Biochemist: The target is a winged helix-turn-helix transcriptional regulator from Eubacteriales.

Target sequence: MDAARATVKKAGENVFLSQMEYRLLLMFMRNQGKVFTREEILSIVWEDSSQFLHRNTLTVYIKRLRQKLEDNPNEPEILKTIRETGYYIDR

Starting nanobody, numbered sequentially along the chain: QVQLQESGGGLVQAGGSLRLSCAASGSISSRYSLTWYRQAPGKQREWVATMHRSGSEYYASSVEGRFTLSRDNAKNTVYLQMNSLKPEDTAVYYCNLFQNGQQYWGQGTQVTVSS

In silico complex, binder last:
Amino acid sequence: MDAARATVKKAGENVFLSQMEYRLLLMFMRNQGKVFTREEILSIVWEDSSQFLHRNTLTVYIKRLRQKLEDNPNEPEILKTIRETGYYIDR
Amino acid sequence: QVQLQESGGGLVQAGGSLRLSCAASGSISSRYSLTWYRQAPGKQREWVATMHRSGSEYYASSVEGRFTLSRDNAKNTVYLQMNSLKPEDTAVYYCNLFQNGQQYWGQGTQVTVSS
């Protein structure tokens, strides 16, 4: 399965996303500013997948997406966490 | 108050190019995000590309490699260069500007790509 679905330009370089990373980004970009709970994300993105996995799997994909989107993944400016609530793209 | 004016739409043959402009006037922040959306007849509005206030650019998979964002800060204008156009790119294109907790919409510009 082809992993490259979308491009992000970061410091002038193209960064390609896996299928699942792109599905996450697309969900957030269609609804910029909306805080998605972890349960909502799992339902929207993973519902039809044999990869309906432990909630820690979402944390791994968020980390991977941040590594591709953020200048400093440890201090995100784009894909943010609301502690104990969920995630959003900060507009 | 911010006002947006899209321009640059038109009729073009498949394989052709167009450059859309979104000119902003009024009280423009030094940090804003600008997003292009499009809506084809009978379809929901879809996300096309975002120039995020962080400086990063994002593109939907359907336009990746063909469309390019750029801006001219002196004119408060963001451009969408659309190359290798396809009939499925036919839509009304809208720009959306977000700053200081508020969003603003342009009126839209029609792009028609004939086969």
């Amino acid at each position: 399965m082809d992993a490259a679905r979308a491009t992000v330009k970061k410091a002038g370089e193209n960064v390609f996303l896996s299928q699942m990373e792109y599905r996450l980004l697309l969900m957030f970009m269609r609804n910029q500013g909306k805080v998605f709970t972890r349960e909502e994300i799992l339902s929207i993105v993973w519902e039809d997948s044999s990869q309906f996995l432990h909630r820690n799997t979402l944390t791994v994909y968020i980390k991977r997406l941040r590594q591709k989107l953020e200048d400093n993944p440890n201090e995100p400016e784009i894909l943010k966490t609301i502690r104990e609530t969920g995630y959003y793209i900060d507009r | 108050q911010v006002q947006l004016q899209e321009s640059g739409g038109g009729l073009v043959q498949a394989g052709g190019s167009l450059r859309l402009s979104c000119a902003a006037s009024g009280s423009i922040s030094s940090r804003y995000s600008l997003t292009w959306y499009r809506q084809a007849p009978g379809k929901q509005r879809e996300w096309v590309a975002t120039m995020h206030r962080s400086g990063s650019e994002y593109y939907a998979s359907s336009v990746e490699g063909r469309f390019t964002l750029s801006r001219d800060n002196a004119k408060n204008t963001v451009y969408l260069q659309m190359n290798s156009l396809k009939p499925e790119d036919t839509a009304v294109y809208y720009c959306n500007l977000f700053q200081n907790g508020q969003q603003y919409w342009g009126q839209g510009t029609q792009v028609t790509v004939s086969s």

Structural biologist: All the structures and outcomes here are computational predictions, not measurements.

Biochemist: What does E57Q, in the nanobody's CDR2, do?

Structural biologist: It ranks worse, so the starting design remains the running best. E57 lies against target K9, and their backbones share a hydrogen bond. Losing a negative charge beside a lysine might matter, but the mutant has no reliable pose to confirm that.

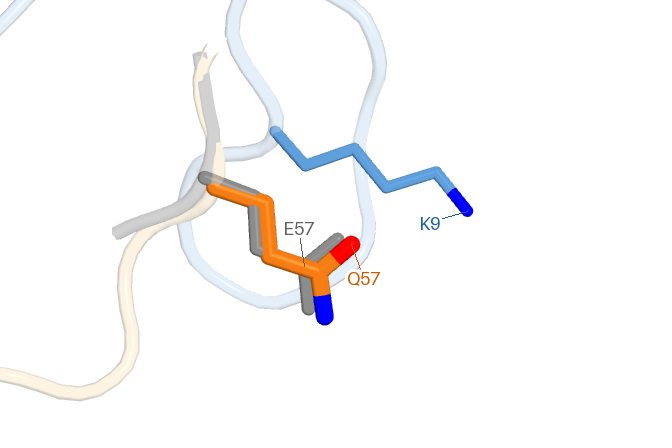
E57Q beside target K9, overlaid on the earlier pose, with the old side chain gray, the new one orange and target residues blue. Here and below, any dashes link polar atoms that lie close in one sampled model; the discussion ignores those that don't recur across predictions.

Biochemist: How about F98Y, in CDR3?

Structural biologist: Predicted affinity increases greatly, making this the running best. Both rings rest against target R91, so the local contacts don't explain the gain. Elsewhere, binder T50 now reaches target M29 and binder Y58 reaches target L25, suggesting a snugger fit overall.

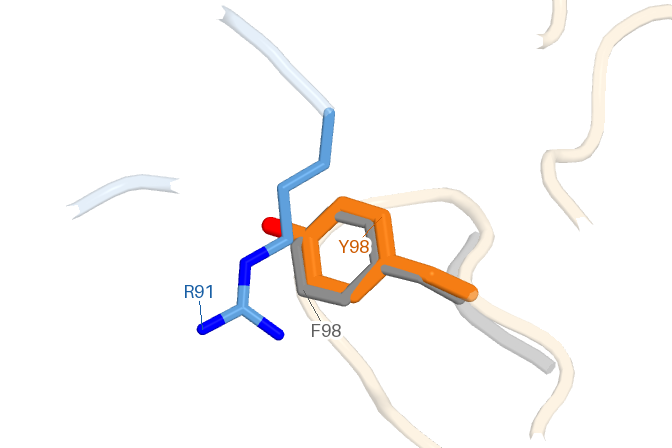
F98Y with target R91.

Biochemist: And T35I+T50S, in CDR1 and CDR2?

Structural biologist: That design is much less likely to bind, by the model, and is dropped. T35 only grazes target Q32, while T50 hydrogen-bonds to it and touches M29. Serine lacks threonine's methyl group and isoleucine lacks its hydroxyl, but with no dependable pose, neither mutation can be singled out.

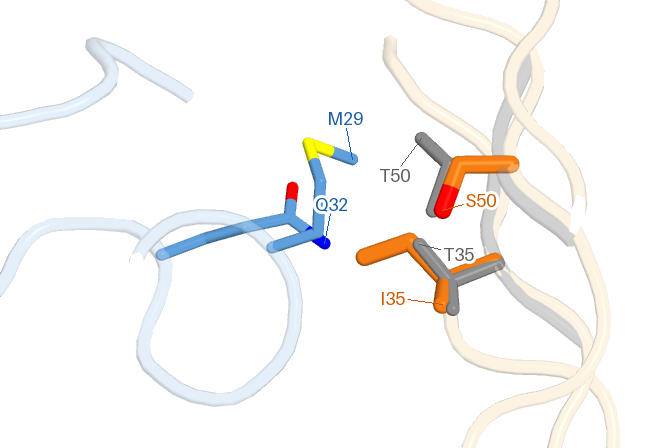
T35I+T50S overlaid on the earlier pose, with target M29 and Q32.

Biochemist: What happens with H52V+E57W, both in CDR2?

Structural biologist: It ranks far worse and is discarded. H52 sits against target I78 and hydrogen-bonds to the backbone of D90, which a valine side chain cannot do. Tryptophan also adds bulk beside target K9. Either could hurt, and the pose is too uncertain to say how.

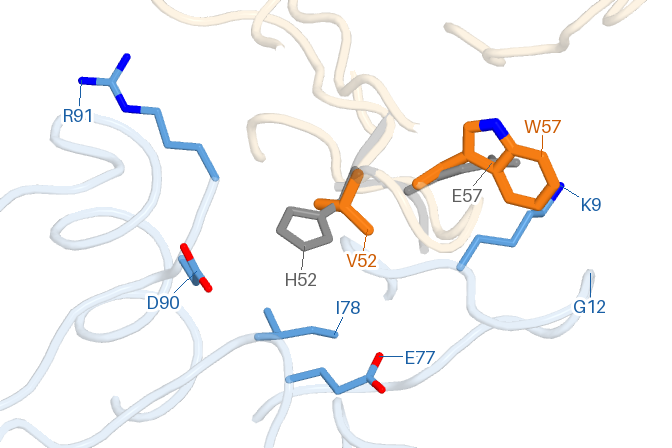
H52V+E57W overlaid on the earlier pose, with target K9, E77, I78, D90 and R91.

Biochemist: What about Y58F, also in CDR2?

Structural biologist: The modelled interaction gets much stronger, and Y58F joins F98Y in the running best. Y58 sits in a hydrophobic patch formed by target V8, L25, M29 and L69. Phenylalanine keeps those contacts and adds I78, probably suiting these oily surroundings better without the hydroxyl. Binder R53 also gains a salt bridge to target E77.

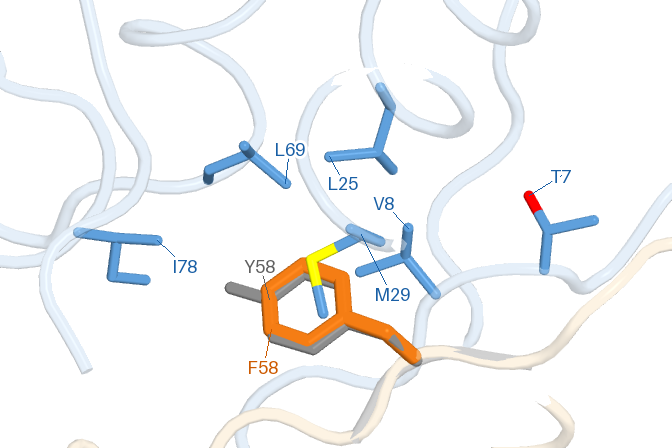
Y58F among target V8, L25, M29, L69 and I78.

Biochemist: Next door, what does Y59H do?

Structural biologist: Predicted affinity decreases, so tyrosine stays. Histidine preserves the backbone hydrogen bond with target T7 but no longer packs against that residue, perhaps because its ring is smaller. The bridge from binder R53 to target E77 disappears too.

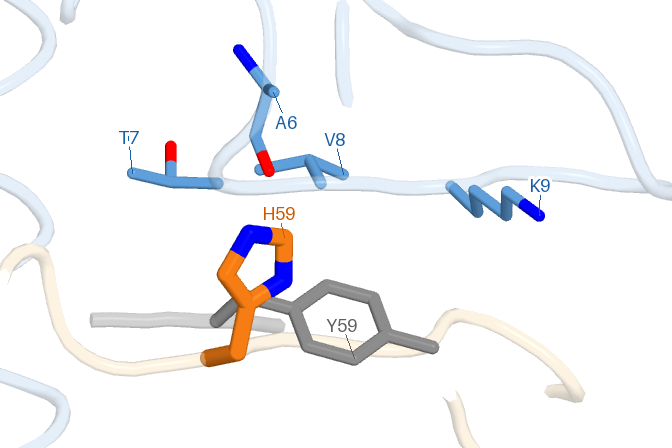
Y59H with target A6, T7, V8 and K9.

Biochemist: How does H52F+Y98F fare?

Structural biologist: It is predicted to bind far more weakly and is set aside. F52 touches target M29, I78 and I89 but loses the hydrogen bond to D90, while F98 still meets R91. Despite some new contacts elsewhere, binder R31 and R53 both lose their salt bridges to target E77. The lost polar contacts may explain the drop, though the two mutations aren't separated here.

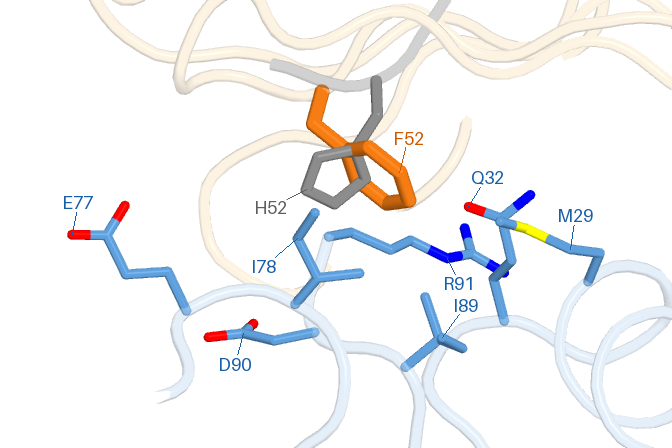
H52F with target M29, Q32, E77, I78, I89, D90 and R91.

Biochemist: And S56I, in CDR2?

Structural biologist: It ranks about the same and isn't kept. Serine only brushes the target, whereas the larger isoleucine settles against K10, L69 and I78. Binder F58 loses its own contact with I78, however, so the gain and loss may cancel.

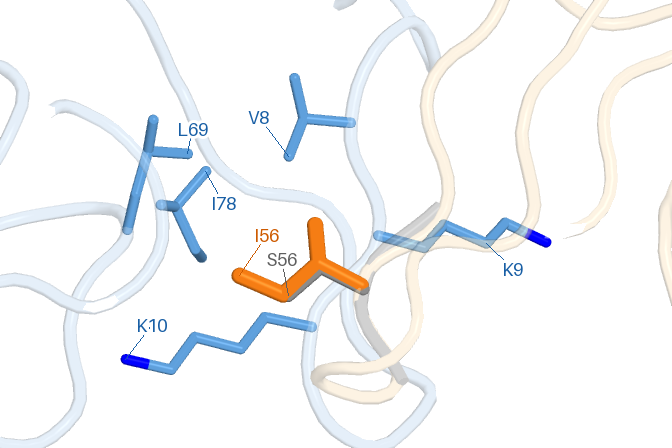
S56I with target V8, K9, K10, L69 and I78.

Biochemist: What comes of S54H, in the same loop?

Structural biologist: The modelled interaction gets weaker, so serine stays. Histidine retains the contact with target I78 and adds E77, but binder R53 loses its bridge to E77. The larger side chain may get in its neighbor's way.

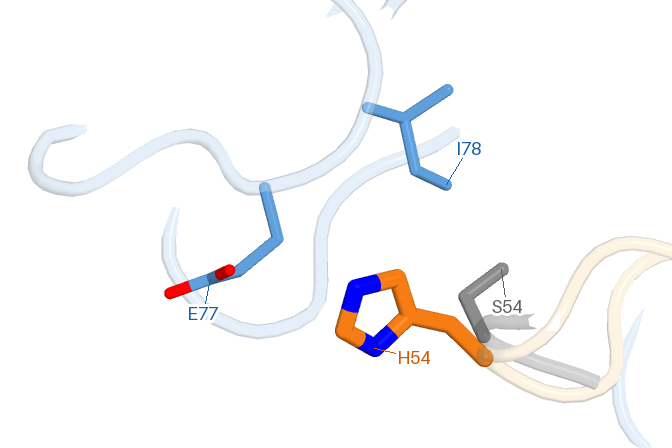
S54H with target E77 and I78.

Biochemist: What about S33A in CDR1 together with Y98F?

Structural biologist: Predicted affinity is essentially unchanged, and the running best stands. Residue 33 hardly reaches target R91 either way, and F98 lies against it as tyrosine does. The tyrosine hydroxyl may be dispensable in this background, unless S33A compensates. Binder R53 again loses target E77, so that bridge alone doesn't decide the outcome.

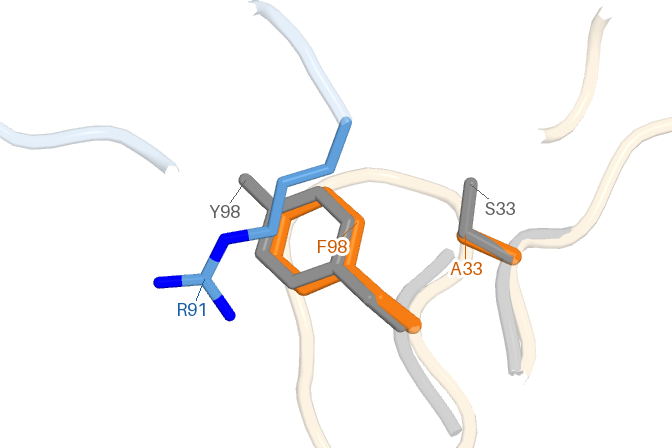
S33A+Y98F with target R91.

Biochemist: And R31I in CDR1 with Y59I?

Structural biologist: The pair ranks worse and is dropped. Isoleucine at 31 gives up the salt bridge to target E77 and finds no stable partner, and binder R53 loses E77 too. I59 keeps the backbone bond to target T7 but loses the packing, as histidine does. Either mutation could contribute.

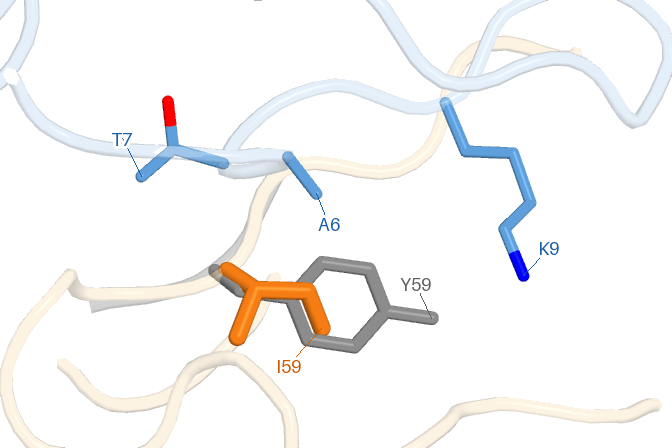
Y59I with target A6, T7 and K9.

Biochemist: What does E57Q do on the current running best?

Structural biologist: This time it ranks about level, and it isn't adopted. Glutamine keeps both the backbone hydrogen bond and the packing with target K9. The negative charge therefore seems unnecessary here, and the earlier setback may reflect a less secure starting interface.

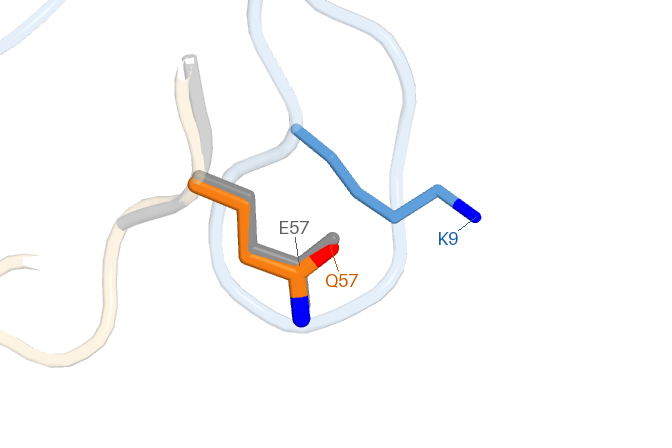
E57Q with target K9.

Biochemist: How about Y98Q?

Structural biologist: That is predicted to bind more weakly, so tyrosine remains. Glutamine still touches target R91, leaving no lost contact to explain it. A flat aromatic ring may simply offer arginine a better surface than a flexible amide does.

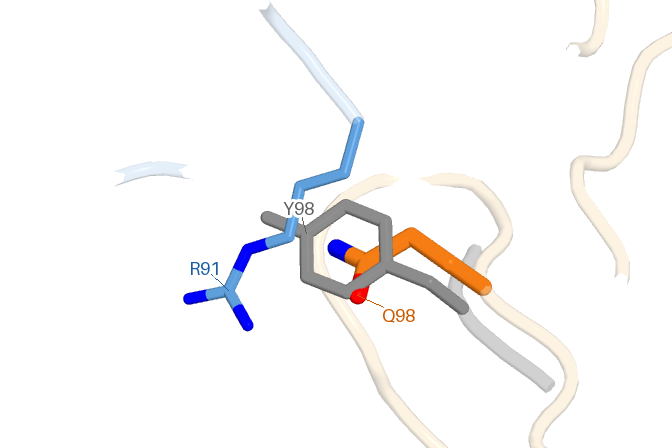
Y98Q with target R91.

Biochemist: What happens with R53N+S54G?

Structural biologist: Predicted affinity decreases, and neither is kept. R53 bridges to target E77 and D90 and lies along R91, although it is also near the positive K80. Asparagine removes that like-charge pairing but retains only the hydrogen bond to R91's backbone. Glycine at 54 loses target I78. Together, the losses apparently outweigh any relief from repulsion.

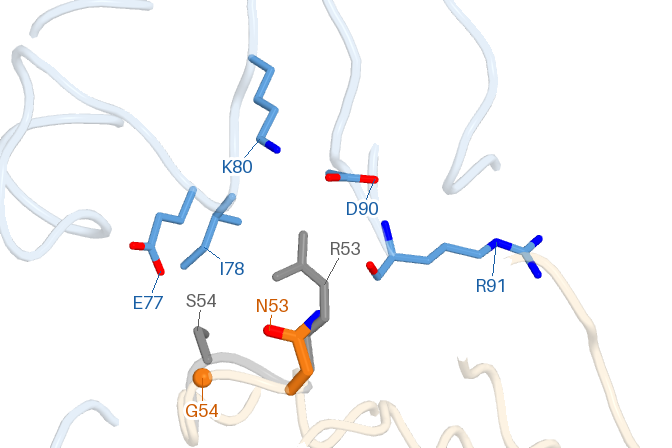
R53N+S54G with target E77, I78, K80, D90 and R91.

Biochemist: And S56T+F58M?

Structural biologist: It is predicted to bind more tightly and becomes the running best. Where serine makes only glancing contact, T56 hydrogen-bonds to the backbone of target L69 and rests on I78. The flexible M58 keeps target L25, M29 and L69 but gives up V8 and I78, and binder S54 now touches target E77. Threonine's hydroxyl and methyl seem suited to this spot, but the credit belongs to the pair.

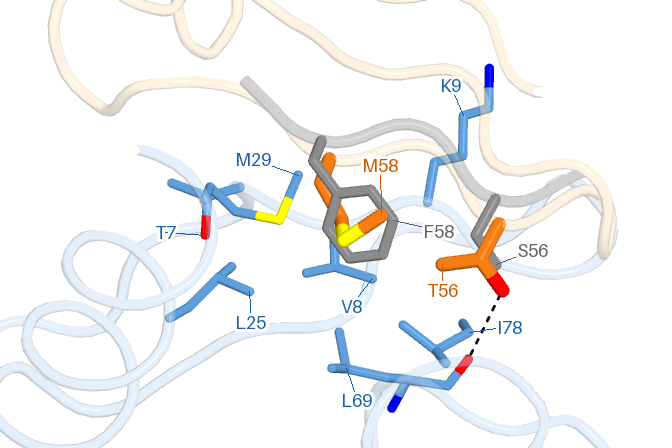
S56T+F58M with target V8, K9, L25, M29, L69 and I78.

Biochemist: What does H52M do by itself?

Structural biologist: The modelled interaction gets much weaker, so histidine stays. Methionine touches target I78 and R91 but loses the bond to D90's backbone. Binder S54 loses target E77 and I78, and T56 loses its bond to L69, while a new bond from binder T35 to target R91 doesn't make up for it. Histidine probably helps position the whole loop, which fits the valine and phenylalanine designs too.

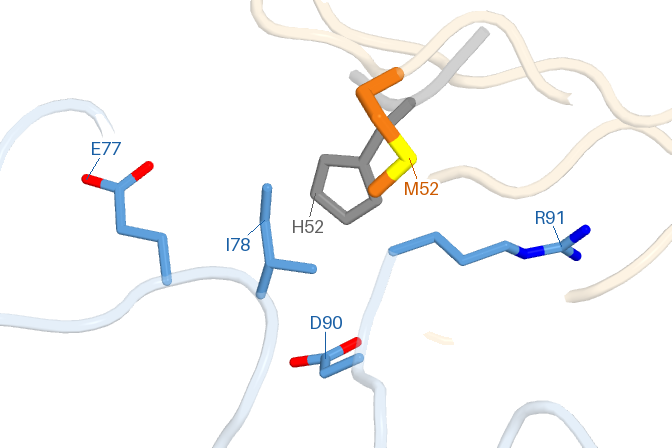
H52M with target E77, I78, D90 and R91.

Biochemist: How does E57H+Y59I fare?

Structural biologist: It is less likely to bind, by the model, and is discarded. Both backbone hydrogen bonds, to target K9 and T7, survive, and H57 still lies against K9. The packing on T7 is lost, as with every replacement of Y59, which points to that position without clearing E57H.

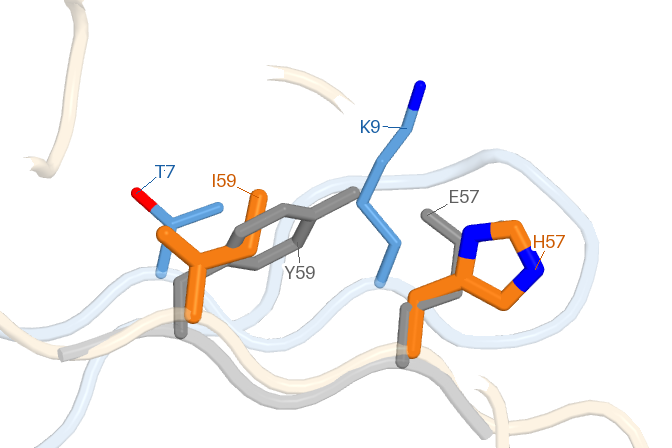
E57H+Y59I with target T7 and K9.

Biochemist: And G55S, in CDR2?

Structural biologist: The ranking hardly moves, so glycine stays. Either residue only skims target K9, and a new contact between binder T56 and target K10 brings no evident benefit.

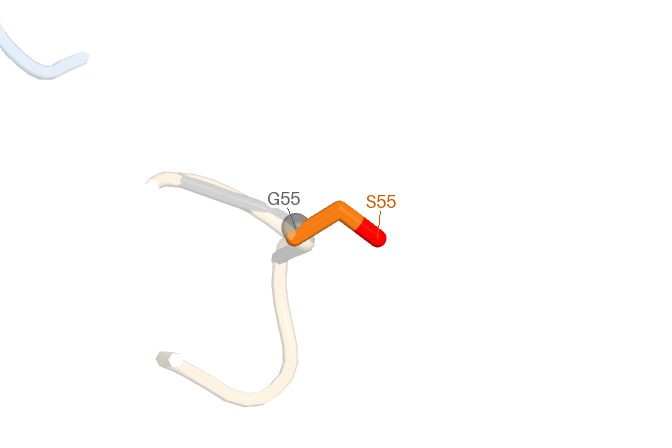
Close-up of G55S, with no target residue near enough to be drawn.

Biochemist: Which design is best overall?

Structural biologist: The one carrying S56T+Y58M+F98Y. It ranks far better than the start, and its interface is confidently predicted.

Its sequence is: QVQLQESGGGLVQAGGSLRLSCAASGSISSRYSLTWYRQAPGKQREWVATMHRSGTEMYASSVEGRFTLSRDNAKNTVYLQMNSLKPEDTAVYYCNLYQNGQQYWGQGTQVTVSS

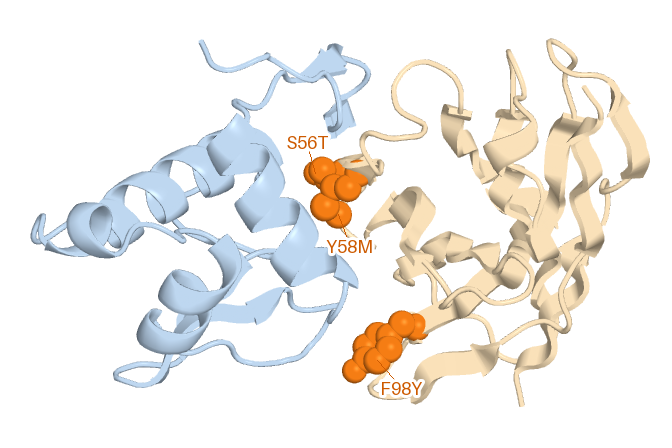
The whole final complex, with the target pale blue, the binder pale orange and side chains that differ from the start as orange spheres.

Biochemist: So what does this target want from a binder?

Structural biologist: The predictions favor an interface carried mainly by CDR2. Position 58 suits a hydrophobic side chain without a hydroxyl against target L25, M29 and L69: phenylalanine, or methionine when paired with T56. The backbone at 57 and 59 pairs with target K9 and T7, with glutamate or glutamine acceptable at 57 in the improved background, and tyrosine preferred at 59.

Toward the target's C-terminus, the model favors histidine at 52 for the backbone of D90, serine at 54 beside I78, and an aromatic ring at 98 against R91. The best design also keeps arginines at 31 and 53 for target E77 and D90, and T50 for Q32, though these change only in paired mutations. Framework W47, S61 and E64 add contacts but are never varied.

By these predictions, avoid hydrophobic replacements for H52 above all, then added bulk at 54, smaller side chains at 59 and glutamine at 98. Extra contact alone is not enough, and the mutations the model favors are modest ones that leave CDR2's hydrogen bonds intact.